# Substitutions in a minibinder against a Vibrio beta flower domain

A tyrosine flanked by methionine and threonine stands out in a loop near the C-terminus of the target, a 4-fold beta flower domain-containing protein from Vibrio. Its side chain offers both a broad aromatic face and a polar tip. The binder is a helical miniprotein of 82 residues. All structures and binding effects described here come from computation, not from experiment.

Target sequence: MKSVWTWSGKSLGYIDGEDLWTNKGKHIGKFYEGEIYCSKGTYIGEIMDGERLIYCQEKKHLKSAPFRPYKDQATIKACNDFAGYAMYTGYQGFPDVAQN

Starting binder: SYEFVFAMSDEEVARFVRSLSDEELERVIDFLAQQNRALYAAGLQDSELGKRVHRFLQIAHKERTRRRQARRGLGGPAALAQ

That tyrosine is the target's Tyr88. Each design is built on, and compared with, the best one so far, called the reference. The first reference is the starting binder, which cannot be placed on the target with any certainty. Substitutions are always in the binder.

## Design 1: Y40L

Y40L, in helix 3, is disfavored by the calculation. Leucine keeps some hydrophobic bulk but gives up the ring and hydroxyl. Neither version docks reliably, so no particular contact can be blamed.

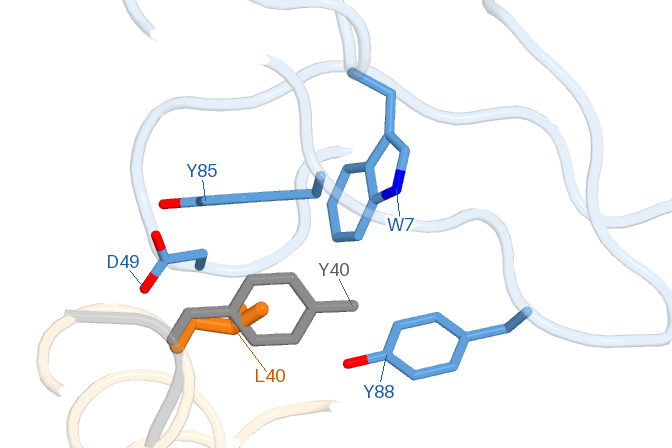
Y40L with the old binder laid onto the new pose, showing the old side chain in gray, the new one in orange, and target Trp7, Asp49, Tyr85 and Tyr88 in blue. Each close-up shows one of several predicted models, with close polar atoms joined by dashes; the text goes by what most predictions agree on, which may be fewer bonds.

## Design 2: Y40W

The calculation also disfavors Y40W. Tryptophan offers a larger aromatic surface, but the pose remains uncertain, and ring size alone does not appear to be what this position lacks.

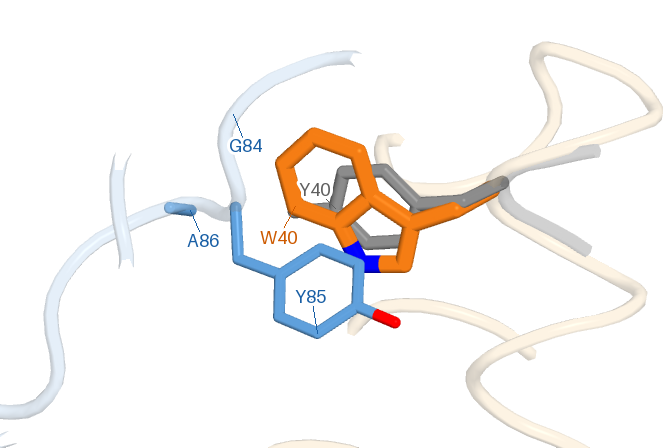
Y40W beside target Gly84, Tyr85 and Ala86.

## Design 3: Y40W and Q82W

Pairing Y40W with Q82W, at the end of the binder's C-terminal loop, is disfavored. The added indole rings produce no settled interface, and the effect of Q82W alone is unknown.

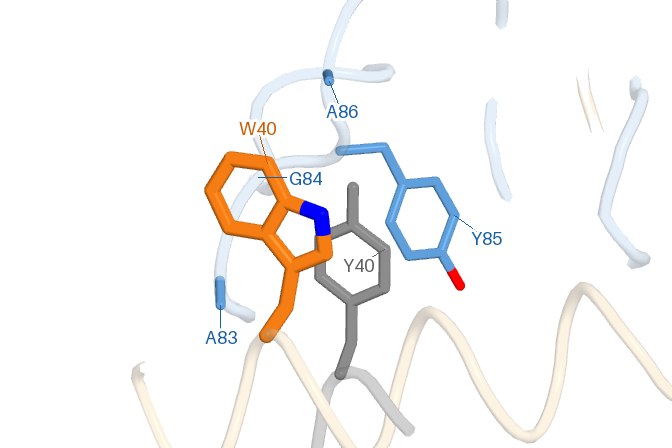
Y40W with target Ala83, Gly84, Tyr85 and Ala86.

## Design 4: L57H

L57H, in helix 4, is disfavored. A polar imidazole replaces an aliphatic side chain well suited to a helix, but there are no trustworthy contacts to explain the result.

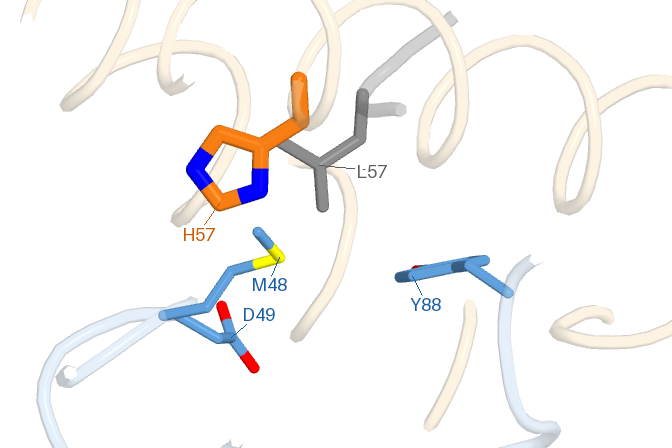
L57H near target Met48, Asp49 and Tyr88.

## Design 5: Y40F and R72E

Together, Y40F and R72E are disfavored by the calculation. One removes a hydroxyl from helix 3 and the other reverses a charge on helix 4. With the binder still unplaced, their effects cannot be separated.

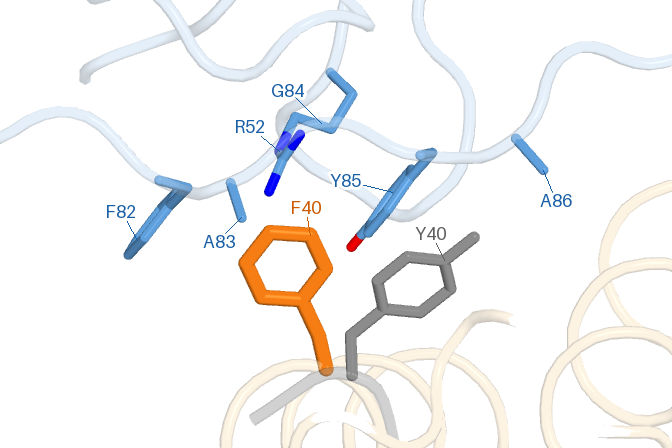
Y40F among target Arg52, Phe82, Tyr85 and neighboring residues.

## Design 6: N36G and R37V

The adjacent helix 3 substitutions N36G and R37V are disfavored. Flexible glycine and beta-branched valine are both relatively poor helix formers, so the helix may suffer, though the docking is too doubtful to show any effect at the interface.

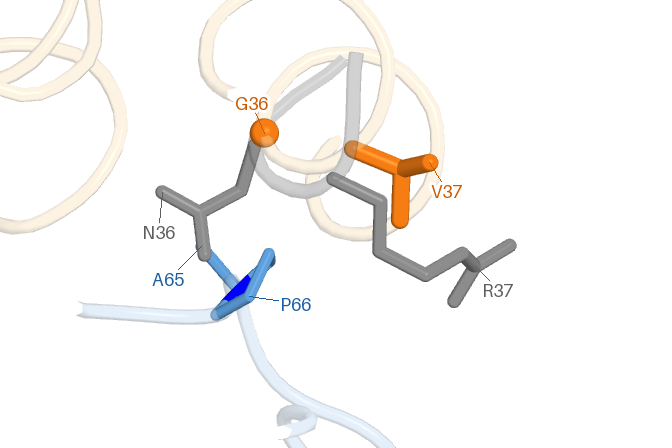
N36G and R37V with target Ala65 and Pro66, the old binder superposed on the new pose.

## Design 7: R37Y and R72K

The calculation disfavors R37Y in helix 3 combined with R72K in helix 4. Both positions lose a guanidinium group, although lysine keeps the charge. No dependable pose emerges to show which change matters.

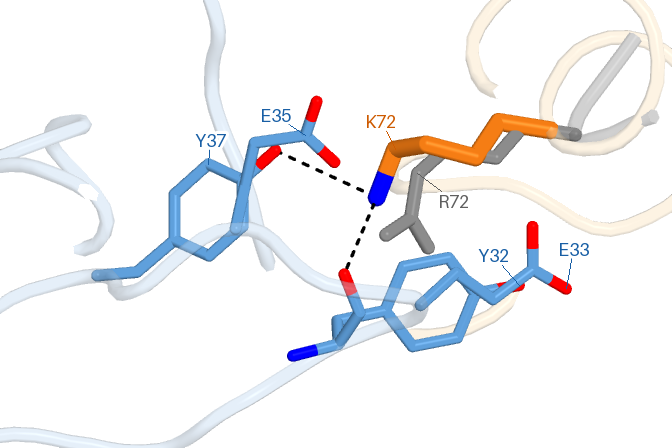
R72K with target Tyr32, Glu33, Glu35 and Tyr37, the old binder laid onto the new pose.

## Design 8: H61M

H61M, in helix 4, is disfavored. Methionine is flexible and largely nonpolar, lacking the hydrogen-bonding nitrogens of histidine. The binder's placement is unresolved with either residue.

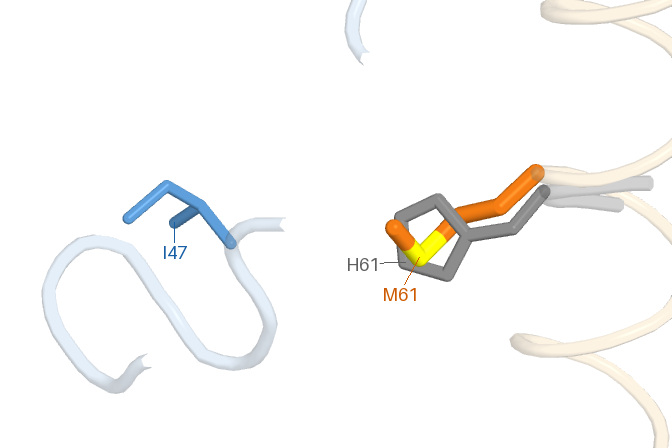
H61M beside target Ile47, the old binder superposed on the new pose.

## Design 9: A33K and Q58K

Introducing lysines through A33K in helix 3 and Q58K in helix 4 is disfavored. The extra positive charge brings no defined binding mode, and neither substitution can be judged alone.

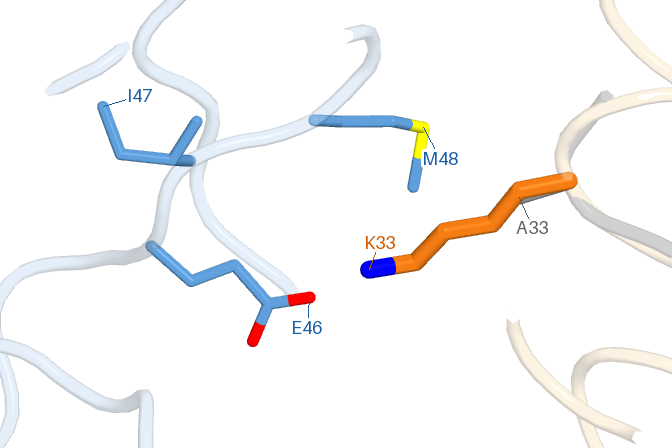
A33K with target Glu46, Ile47 and Met48, the old binder laid onto the new pose.

## Design 10: A33D

A33D, which puts the opposite charge in helix 3, is likewise disfavored. Aspartate is a poorer helix former than alanine, a possible cause that the uncertain pose cannot confirm. The starting binder remains the reference.

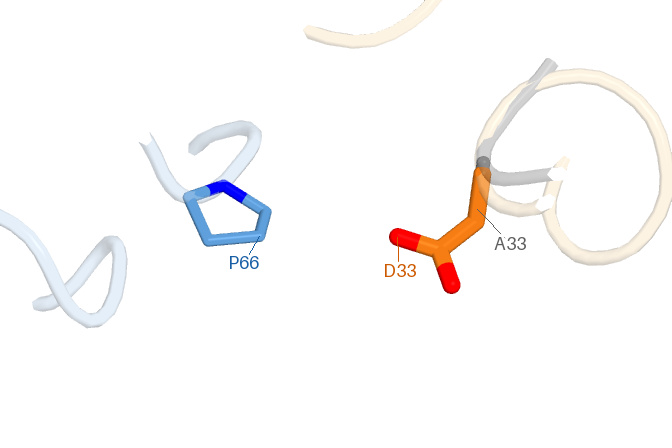
A33D near target Pro66, the old binder superposed on the new pose.

## Design 11: F6L and L80E

F6L in helix 1 with L80E in the C-terminal loop is favored by the calculation. The binder now takes up a credible position on the target, yet neither Leu6 nor Glu80 makes a persistent contact with it. The benefit may be indirect, through the binder's own packing or a more polar tail, and it cannot be assigned to either substitution. Both are carried forward in the new reference.

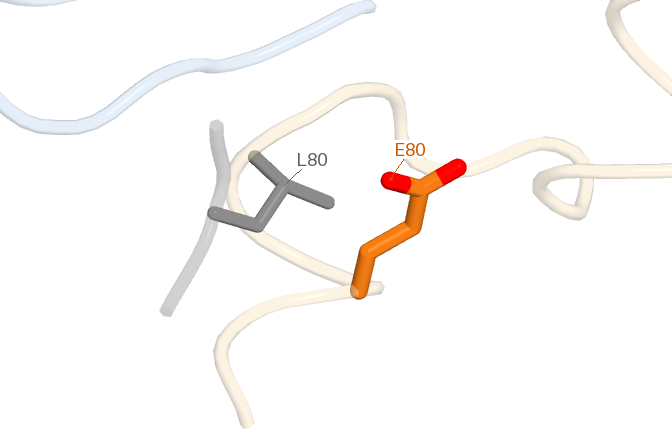
L80E with the old binder laid onto the new pose and no target residue close enough to draw.

## Design 12: E3R and A78L

The calculation favors E3R in helix 1 together with A78L in the C-terminal loop. Position 3 has no lasting contact with the target before or after. The binder's Ala78 rests against target Lys63 and Ser64 and forms a backbone-to-backbone hydrogen bond with Lys63; Leu78 keeps the packing and loses the bond.

Leucine's larger nonpolar surface may compensate, but the charge reversal at position 3 could also contribute. Both substitutions join the reference.

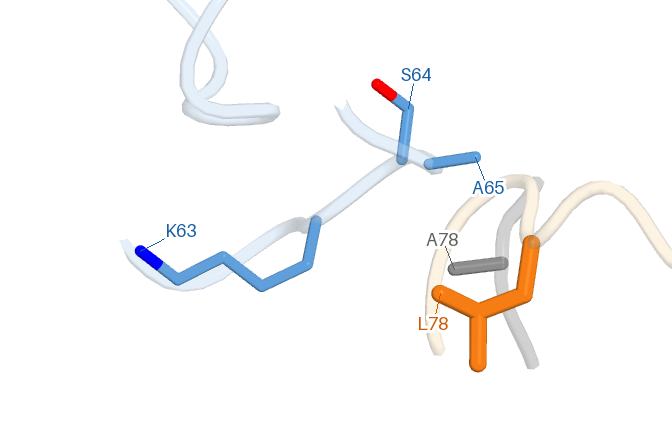
A78L with target Lys63, Ser64 and Ala65.

## Design 13: L74M

L74M, late in helix 4, is disfavored. The binder's Leu74 only grazes target Leu62, whereas Met74 makes a hydrogen bond through its backbone to target His61. That apparent gain does not explain the outcome, and the reference keeps leucine.

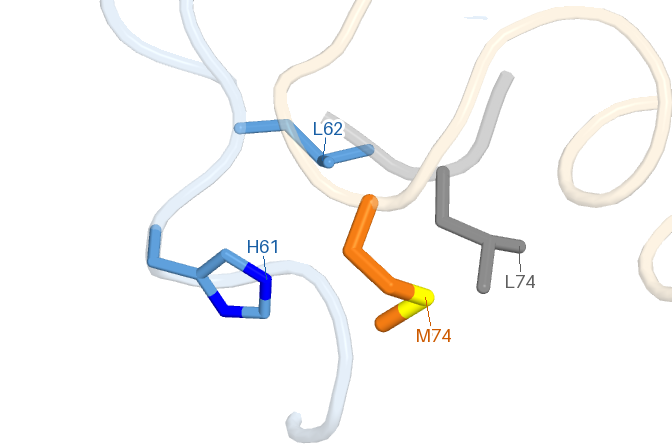
L74M beside target His61 and Leu62.

## Design 14: R68M and R72T

R68M and R72T, both in helix 4, are strongly disfavored as a pair. In the reference, the binder's Arg68 lies against target Glu33 and hydrogen-bonds to its backbone, while Arg72 forms a salt bridge with target Glu35. With methionine and threonine in their place, the binder no longer docks reliably.

This acidic patch probably needs long, positively charged hydrogen-bond donors, although the share of each arginine is unknown. Both are retained.

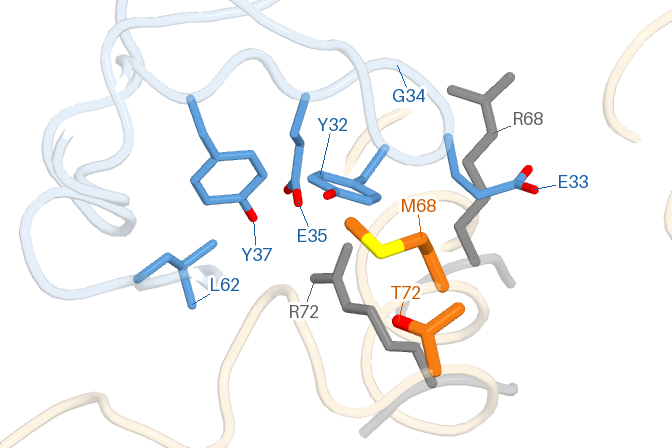
R68M and R72T with target Glu33, Glu35, Tyr37, Leu62 and nearby residues.

## Design 15: H61M

Made on the current reference, H61M is heavily disfavored by the calculation. Here the binder's His61 hydrogen-bonds to target Glu46 and sits against Met48, and with methionine the pose becomes uncertain.

Methionine could supply nonpolar contact but is a poor hydrogen-bond partner. The position seems to call for a compact ring with a polar edge, a reading that also fits design 8. His61 stays.

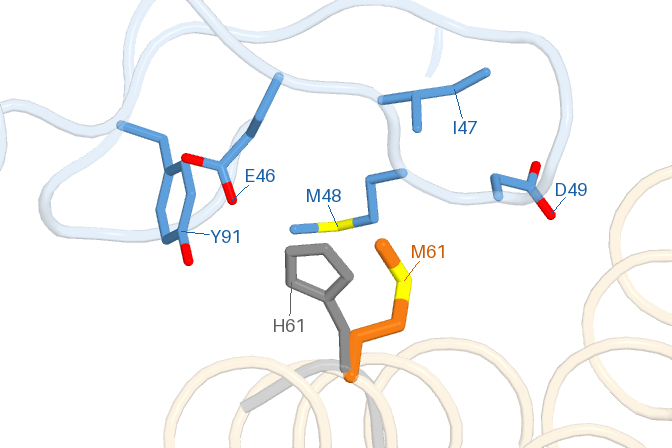
H61M laid onto the earlier design's pose, with target Glu46, Ile47, Met48, Asp49 and Tyr91.

## Design 16: Q69L

Q69L, in helix 4, is strongly favored by the calculation. The binder's Gln69 only brushes target Lys59, whereas Leu69 settles against target Glu58. Glutamate has methylene groups beneath its charged tip, and these plausibly give leucine a nonpolar surface to cover.

The pose also shifts, changing contacts along the helix. The binder's His54 gives up hydrogen bonds with target Ala86 and Tyr88 and bonds instead to the backbone of Met87. Binder Leu57 comes to rest on target Tyr88, and binder Gln58 gains a hydrogen bond to the backbone of target Thr89. Meanwhile, binder Arg68 loses its packing against target Glu33.

The large predicted gain may therefore owe as much to reseating the helix as to the leucine's own contact. This design becomes the reference.

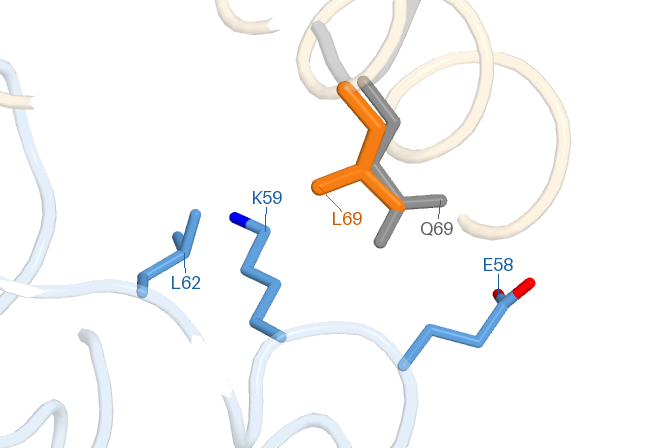
Q69L with target Glu58, Lys59 and Leu62, the old binder laid onto the new pose.

## Design 17: Y40F

The calculation strongly disfavors Y40F on its own. The binder's Tyr40 lies against target Tyr85 and hydrogen-bonds to the backbone of Ala86. Phe40 keeps neither interaction and contacts target Ala83 instead.

Since the side chains differ only by a hydroxyl, that group probably holds the ring in place against the target's loop. The reference keeps its tyrosine.

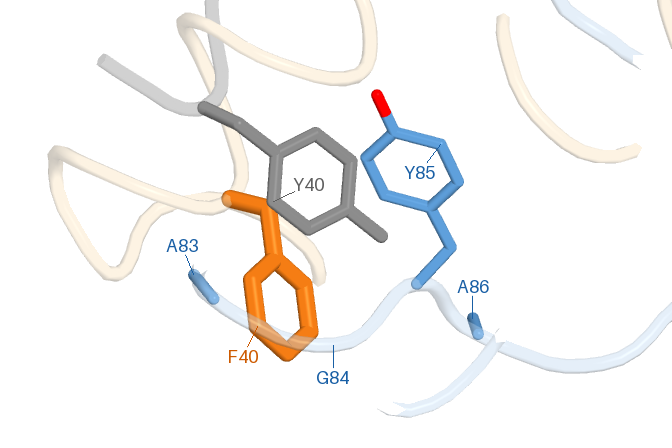
Y40F beside target Ala83, Gly84, Tyr85 and Ala86.

## Design 18: Y40Q and Q58F

Y40Q in helix 3 with Q58F in helix 4 is disfavored by a wide margin. The binder's Gln40 still touches target Tyr85 but hydrogen-bonds to the backbone of Gly84 in place of Ala86. Binder Phe58 preserves the packing against target Tyr88 and Thr89, but cannot reproduce the glutamine's hydrogen bonds to the backbone and side chain of Thr89.

The binder moves as well. Its tail gains a backbone-to-backbone bond from Gly76 to target Lys63, and Pro77 meets target Tyr32. Helix 4, however, loses the His54 bond to target Met87, the Leu57 contact with target Tyr88 and the Arg68 bond to target Glu33. The tail contacts appear to be a poor exchange, though neither substitution can be singled out. Neither is kept.

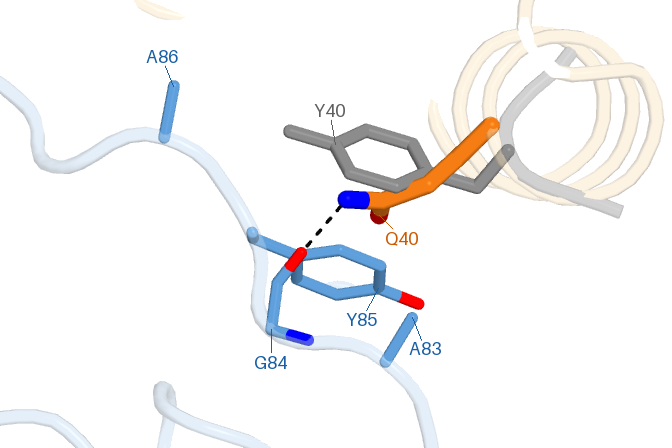
Y40Q beside target Ala83, Gly84, Tyr85 and Ala86.

## Design 19: T65P

T65P, in the middle of helix 4, is sharply disfavored by the calculation. The binder's Thr65 contacts target Glu58 and hydrogen-bonds to Tyr91, and with proline no reliable pose remains. Proline lacks both the hydroxyl and the backbone NH, so it probably distorts the helix as well as removing a polar contact. The reference is unchanged.

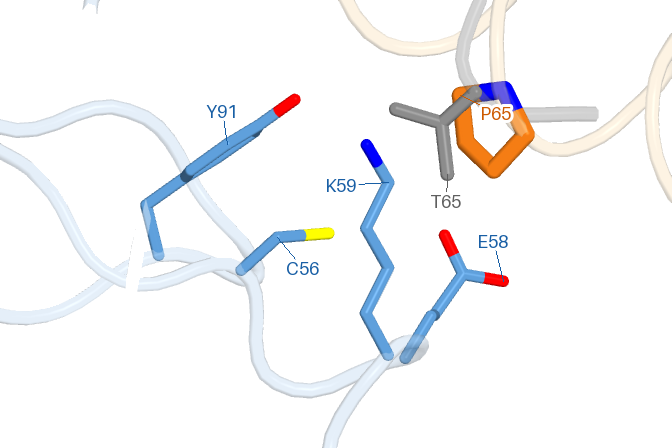
T65P laid onto the earlier design's pose, with target Cys56, Glu58, Lys59 and Tyr91.

## The resulting binder

The best design overall is design 16, which carries E3R, F6L, Q69L, A78L and L80E. The calculation strongly favors it over the starting binder, and its interface is predicted with confidence.

Final binder: SYRFVLAMSDEEVARFVRSLSDEELERVIDFLAQQNRALYAAGLQDSELGKRVHRFLQIAHKERTRRRLARRGLGGPLAEAQ

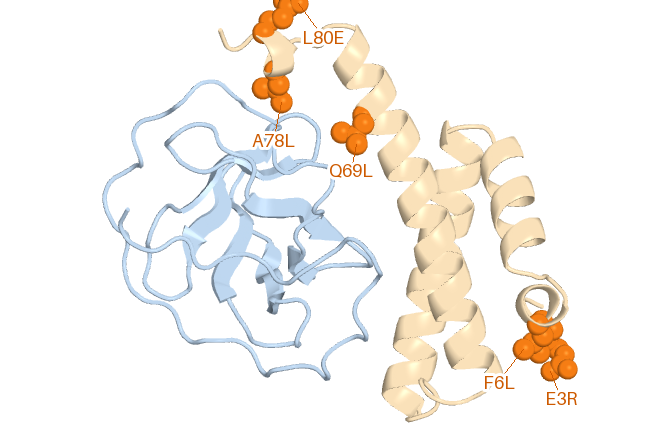
The whole final complex, with the target in pale blue, the binder in pale orange and the side chains that differ from the start as orange spheres.

## What this target wants from a binder

The predictions favor an interface carried by helix 4 and supported by helix 3. Against the target loop around Tyr88, they favor side chains that combine packing with hydrogen bonds to the backbone: tyrosine at binder position 40, histidine at 54 and glutamine at 58, with leucine at 57 adding nonpolar contact. Tyr40 has the most direct support, while the role of His54 is inferred from the modelled contacts alone.

In the middle of the final interface, the binder's His61 nestles among target Met48, Tyr88 and Tyr91, and its hydrogen bond now goes to Asp49. Binder Ala33 and Arg37 also meet that aspartate. Farther along, the predictions favor threonine at 65 to bond with target Tyr91 and leucine at 69 to cover target Glu58. Arginines at 68 and 72 pair with target Glu35 and reach the Glu33 backbone and Tyr37, respectively.

The calculation disfavors removing the hydroxyl at position 40, replacing the imidazole at 61 with methionine, stripping both of those arginines, or putting proline in the middle of helix 4. In this series, added hydrophobicity is most clearly favored where it replaces a polar side chain that scarcely engages the target, and is disfavored where it displaces a side-chain hydrogen bond or salt bridge.